Researcher: The target is a Burkholderiaceae protein containing a phage integrase central domain, and the site lies on its helices. The design is an 88-residue minibinder.

Target sequence: MDLRNRGREAASVAAAALTFEKAARQVHDELKPSWKSEKHAIQWISSPETYVFPKLGNRKLDASSPSDCADILHPIWLTKTATASRTRQRMHAVMQ

Starting binder: DSSMVYEMEFRGKRFILTARKENGRYSLEVESNGESPEVMRYLQELKERLARGEDAERAMLEIAVEVAKRDPELSRKLSQAFAAMLFL

A model of the two together, with the target as the first chain:
Amino acid sequence: MDLRNRGREAASVAAAALTFEKAARQVHDELKPSWKSEKHAIQWISSPETYVFPKLGNRKLDASSPSDCADILHPIWLTKTATASRTRQRMHAVMQ
Amino acid sequence: DSSMVYEMEFRGKRFILTARKENGRYSLEVESNGESPEVMRYLQELKERLARGEDAERAMLEIAVEVAKRDPELSRKLSQAFAAMLFL
């Protein structure tokens, strides 16, 4: 897996150009080798697929604001708290 | 280290929330353009919990839940502000 070395340099330049969905899938691919199970790898991306990509997936990463992310999370913040927290953490990882 | 200014309007009053994150620790300052004792009490409680070093996500959630018991509309407004602050 050569994604780490080339990905770090290309990701710093390309992350500014990437849409949110493409950036999220790149982070997901980079993290997959560290997980013990295929199920965990599938579950990591499922909440962004469900809650984030329909609204932010096609938006450029550097055009996505904390307010945009909050608009996704607040409808489920109190009713699906564990899901909202995981989704926030994954969104934050993509934005970094 | 990062910061944001979040403005919210609730029942004719404007609130300016300034959140900062320094070395992983959150702090909050609140200004308003008029008297709103209940709203300010909840925000002051959050400010104090953050100053004590409590986990920001948990403190914000607990306050939003407490507010929702009395004033669901205020809880929704605060939840929007809180969720945005957690991306600092």

How do they meet?

Modeller: On binder helix 2, E57 hydrogen-bonds to target S85 and forms a salt bridge with R88, while binder L61 rests on target W77 and T81. Helix 3 brings Q80, A83, L86 and F87 to the interface. All structures and binding effects here come from assessing computer-modelled interfaces, not from measurement. Each step mutates the parent sequence, the best binder so far, and only improvements carry forward.

Researcher: What do A64G and F87L do?

Modeller: They are predicted to be harmful. Binder A64 only grazes target L78, but F87 sits among target P66, C69, L73, R88, M91, H92 and M95. The mutant has no reliable bound structure. Leucine may underfill that largely hydrophobic pocket, or glycine may loosen helix 2.

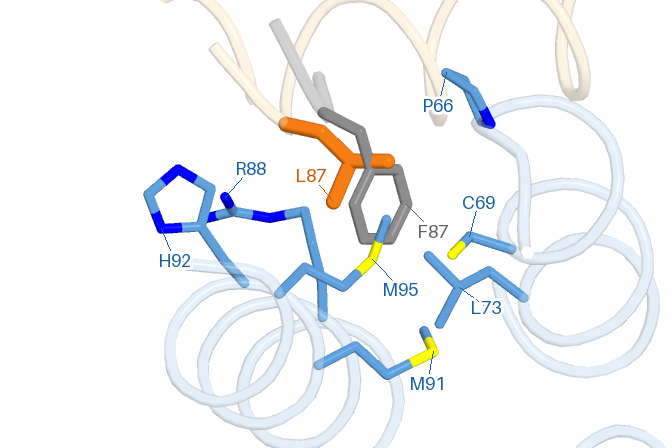
F87L, old side chain gray and new orange, with target P66, C69, L73, R88, M91, H92 and M95 in blue. Throughout, dashed lines are the polar contacts of just the one model drawn; a bond that most other predictions lack is treated as absent in the text.

Researcher: And L61R with V65K?

Modeller: Predicted affinity rises sharply, and this becomes the parent sequence. R61 keeps leucine's contacts, adds target L78 and hydrogen-bonds to the target's W77 backbone. K65 lies against target L78, which valine scarcely reaches. Binder A64 also settles there, and F87 gains a backbone hydrogen bond to target H92. Long side chains with polar tips plausibly suit this patch, though neither mutation is isolated.

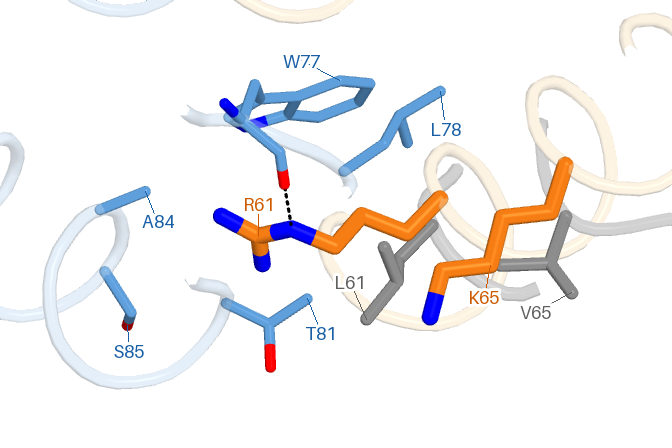
L61R and V65K beside target W77, L78 and T81.

Researcher: What about E57D with R61N?

Modeller: Predicted affinity falls steeply, and the binder cannot be placed with confidence. Both side chains shorten, so D57 may fall short of target S85 and R88, and N61 of the target's W77 backbone.

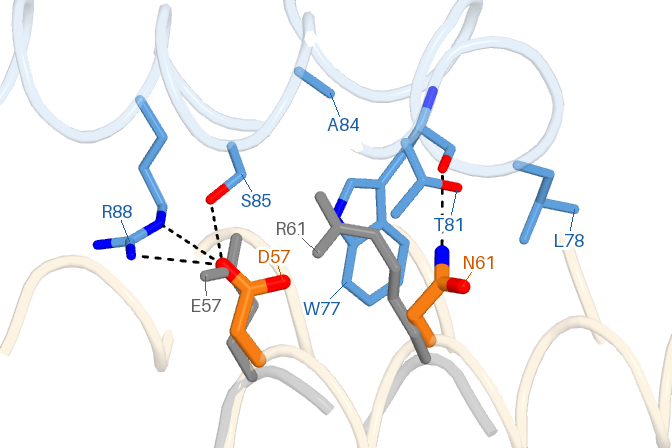
E57D and R61N near target W77, T81, S85 and R88.

Researcher: How does E57S with S79V fare?

Modeller: This step is predicted to be harmful. S57 gives up the bonds to target S85 and R88. On helix 3, V79 extends serine's contact with target W77 to H74 and L78, and binder Q80 gains a hydrogen bond to target D71. Either mutation could be responsible.

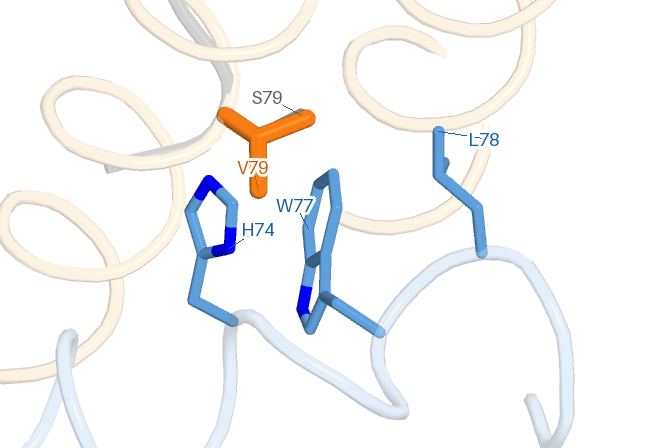
S79V with target H74, W77 and L78.

Researcher: And R61F with A84D?

Modeller: Modelled affinity falls a long way, with no trustworthy bound arrangement. Phenylalanine cannot supply arginine's hydrogen bond, and aspartate puts a charge where binder A84 touches the nonpolar target P66. Both may contribute.

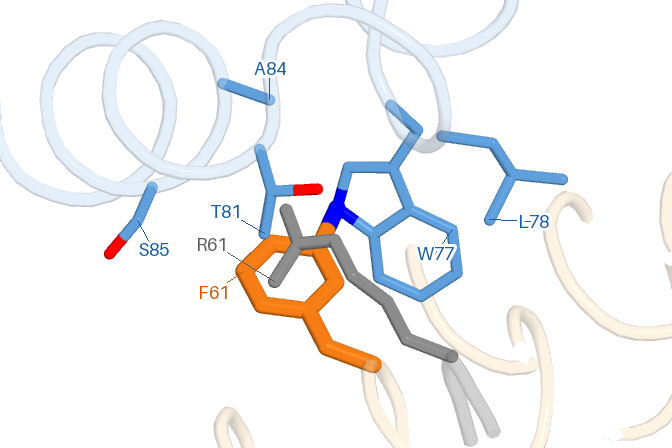
R61F beside target W77, L78 and T81.

Researcher: What does E57K do alone?

Modeller: It is predicted to be very harmful. The mutant's placement is uncertain, but lysine replaces the acidic partner of target R88 with a like charge, so repulsion is a reasonable inference.

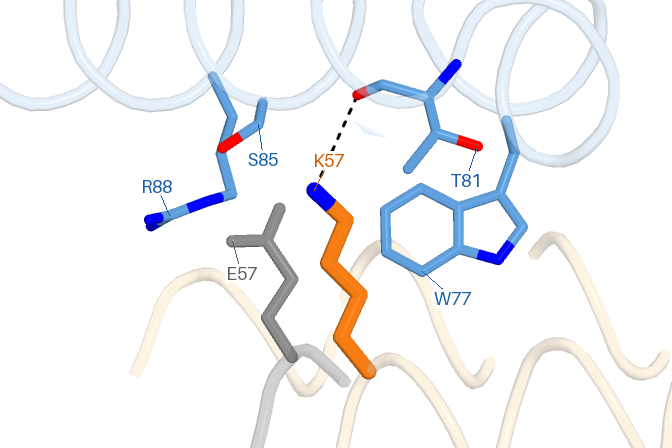
E57K near target S85 and R88.

Researcher: And S79M?

Modeller: Predicted affinity falls sharply. Where serine touches target W77, methionine also reaches H74 and L78, and binder Q80 bonds to target D71. However, binder M4, M60 and A64 lose their respective contacts with target P66, W77 and L78. The extra bulk may nudge the binder out of position.

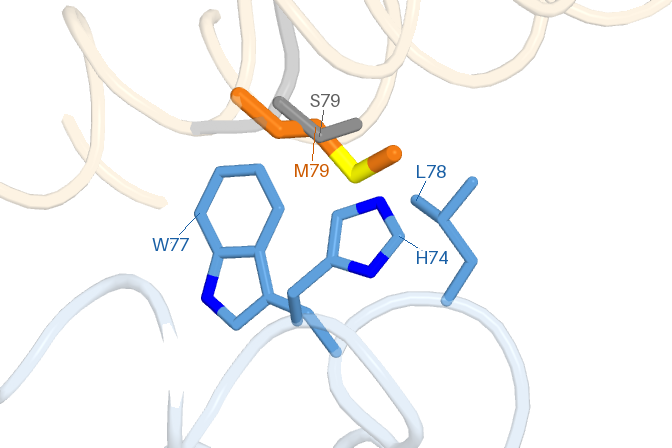
S79M with target H74, W77 and L78.

Researcher: What comes of A64I with A84Q?

Modeller: The pair is predicted to be harmful. I64 still meets target L78, Q84 adds target S67 to P66, and binder Q80 bonds to target D71. Yet binder M4 leaves target P66, and binder M60 and S79 leave target W77. Larger residues may again disturb the surrounding fit.

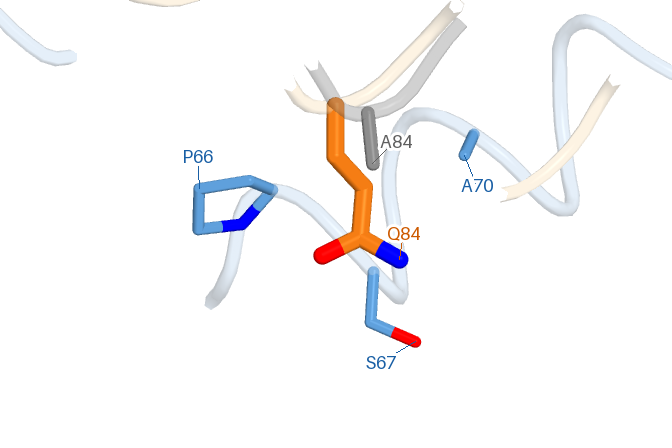
A84Q beside target P66, S67 and A70.

Researcher: How about E57M with R61E?

Modeller: Expected affinity falls greatly, and no dependable complex emerges. Methionine cannot form the salt bridge to target R88, and glutamate cannot donate a hydrogen bond to the target's W77 backbone, so helix 2 probably loses its polar anchors.

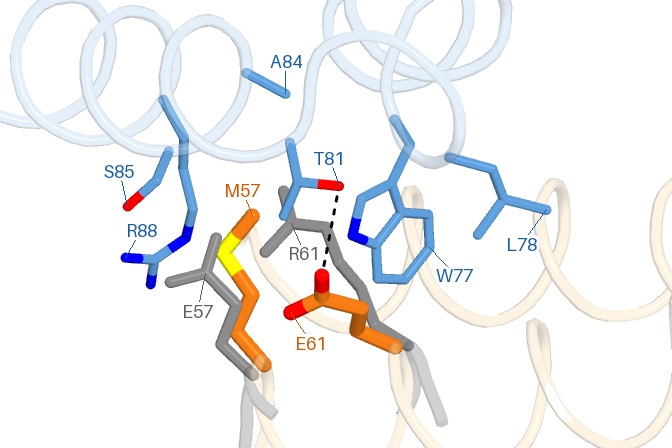
E57M and R61E near target W77, T81, S85 and R88.

Researcher: And R61Y with L86E?

Modeller: They are predicted to be very harmful, leaving the binding mode unresolved. In the parent sequence, L86 lies against target R88 and bonds to it through the backbone. Glutamate might seem a natural partner for arginine, but it may sacrifice that packing, and tyrosine may fit poorly in place of binder R61.

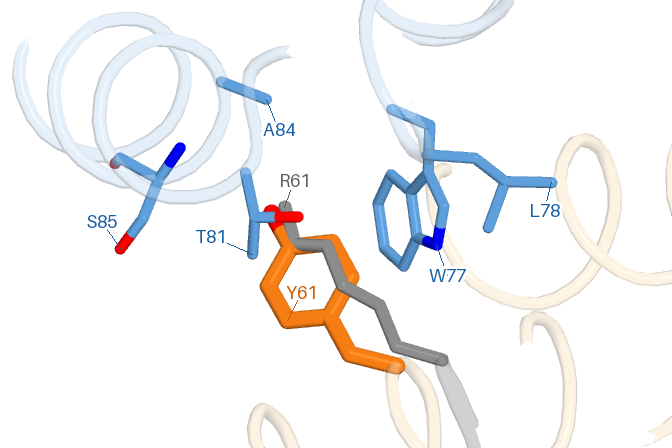
R61Y beside target W77, L78 and T81.

Researcher: What do D1S and Q80K give?

Modeller: This step is predicted to be helpful, and both enter the parent sequence. K80 retains glutamine's contact with target H74 and adds a salt bridge to target D71, although binder M60 loses target W77. Binder position 1, in a loop, has no stable target contact either way, so the new charge pair is the likelier, though unproven, cause.

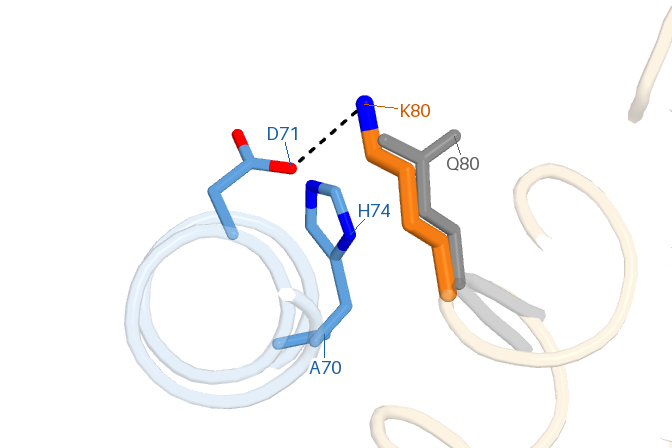
Q80K with target A70, D71 and H74.

Researcher: And R61L with K65E?

Modeller: Computed affinity falls. L61 still covers target W77 and T81 but lacks the backbone hydrogen bond, and E65 only brushes target L78, where lysine rests. Either loss could matter.

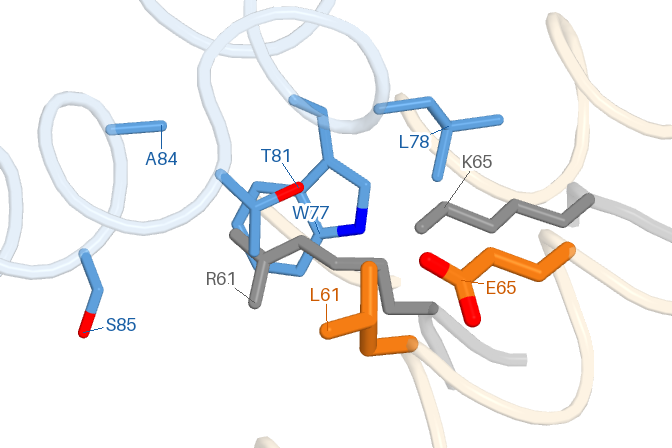
R61L and K65E beside target W77, L78 and T81.

Researcher: What about E57K with F87M?

Modeller: Predicted affinity falls steeply, with no credible docked structure. E57K, which removes the partner of target R88, is already very harmful alone in the predictions, so this says little about methionine in the pocket that binder F87 fills.

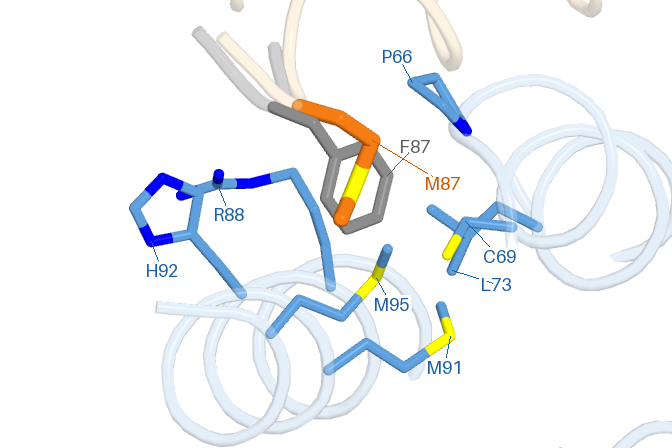
F87M among target P66, C69, L73, M91 and M95.

Researcher: How does A83I fare?

Modeller: It is predicted to be very helpful and joins the parent sequence. Alanine at this point touches only target A70, whereas isoleucine also reaches L73, H74 and W77. Its branched hydrocarbon seems to fill spare room against these nonpolar and aromatic side chains.

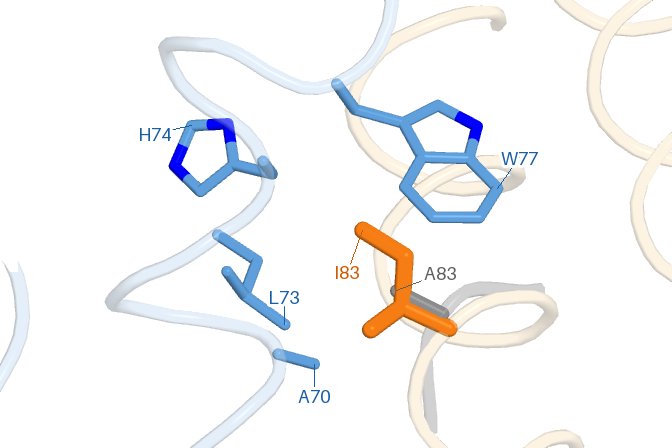
A83I with target A70, L73, H74 and W77.

Researcher: And F87L with L88Y?

Modeller: Modelled affinity falls sharply. L87 stays in the pocket but loses target L73, M95 and the backbone bond to H92, while binder M4 loses target P66. Binder position 88 merely skims target H92 before and after, which suggests the smaller residue at 87 is the main problem.

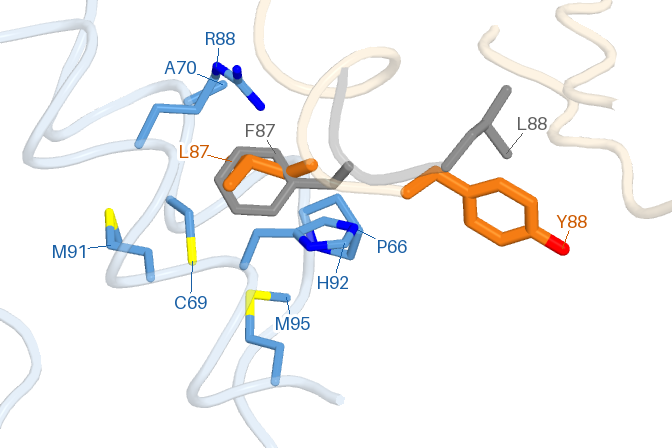
F87L and L88Y near target P66, C69, M91, H92 and M95.

Researcher: What does E57T do?

Modeller: It is predicted to be harmless, with about the same affinity, so the parent sequence keeps E57. Threonine loses the bonds to target S85 and R88 and hardly reaches W77. Binder R61, however, gains hydrogen bonds to target S85 and the T81 backbone, which may compensate.

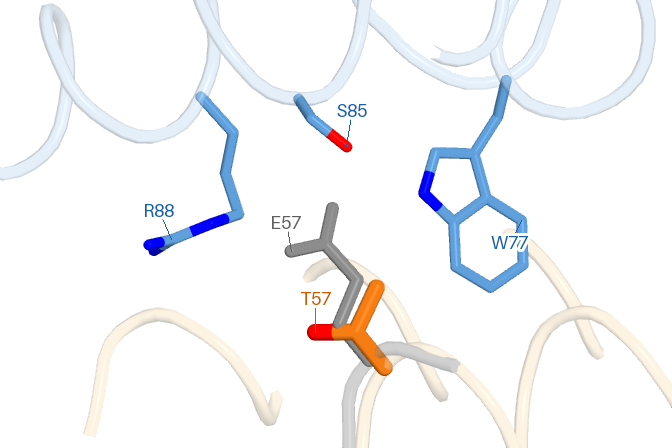
E57T near target W77, S85 and R88.

Researcher: Which design is best overall?

Modeller: The one carrying D1S, L61R, V65K, Q80K and A83I. Its predicted affinity is far above the starting binder's, and its interface is modelled with confidence.

Final binder: SSSMVYEMEFRGKRFILTARKENGRYSLEVESNGESPEVMRYLQELKERLARGEDAERAMREIAKEVAKRDPELSRKLSKAFIAMLFL

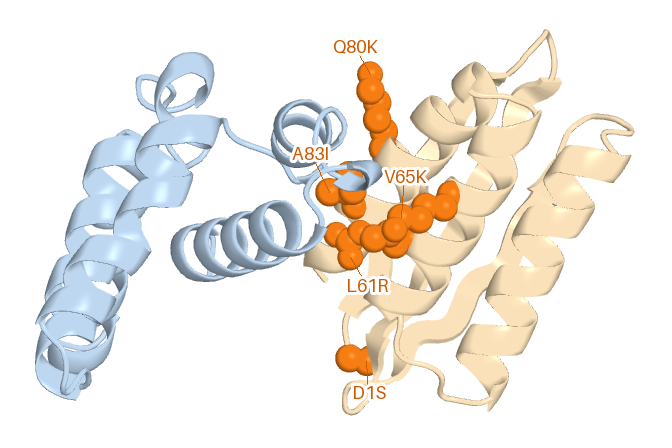
The final complex, with the target pale blue, the binder pale orange and side chains differing from the start as orange spheres.

Researcher: So what does this target want from a binder?

Modeller: On binder helix 3, the predictions favor an aromatic F87 filling the pocket out to target L73 and M95, a branched hydrophobic I83 against target L73 and W77, and a positive K80 beside target D71, with L86 retained against target R88. On helix 2, they favor a long hydrogen-bond donor, R61, at the target's W77 backbone, together with K65 over target L78. Binder position 57 accepts glutamate or threonine, so its salt bridge appears replaceable.

They argue against lysine at binder position 57 and bulk at 79. Less certainly, since those mutations come in pairs, they disfavor shrinking F87 or replacing R61, L86 or the binder's alanines at 64 and 84. Added contact seems to pay where there is room for it, and can cost more than it gains where it unseats the neighbours.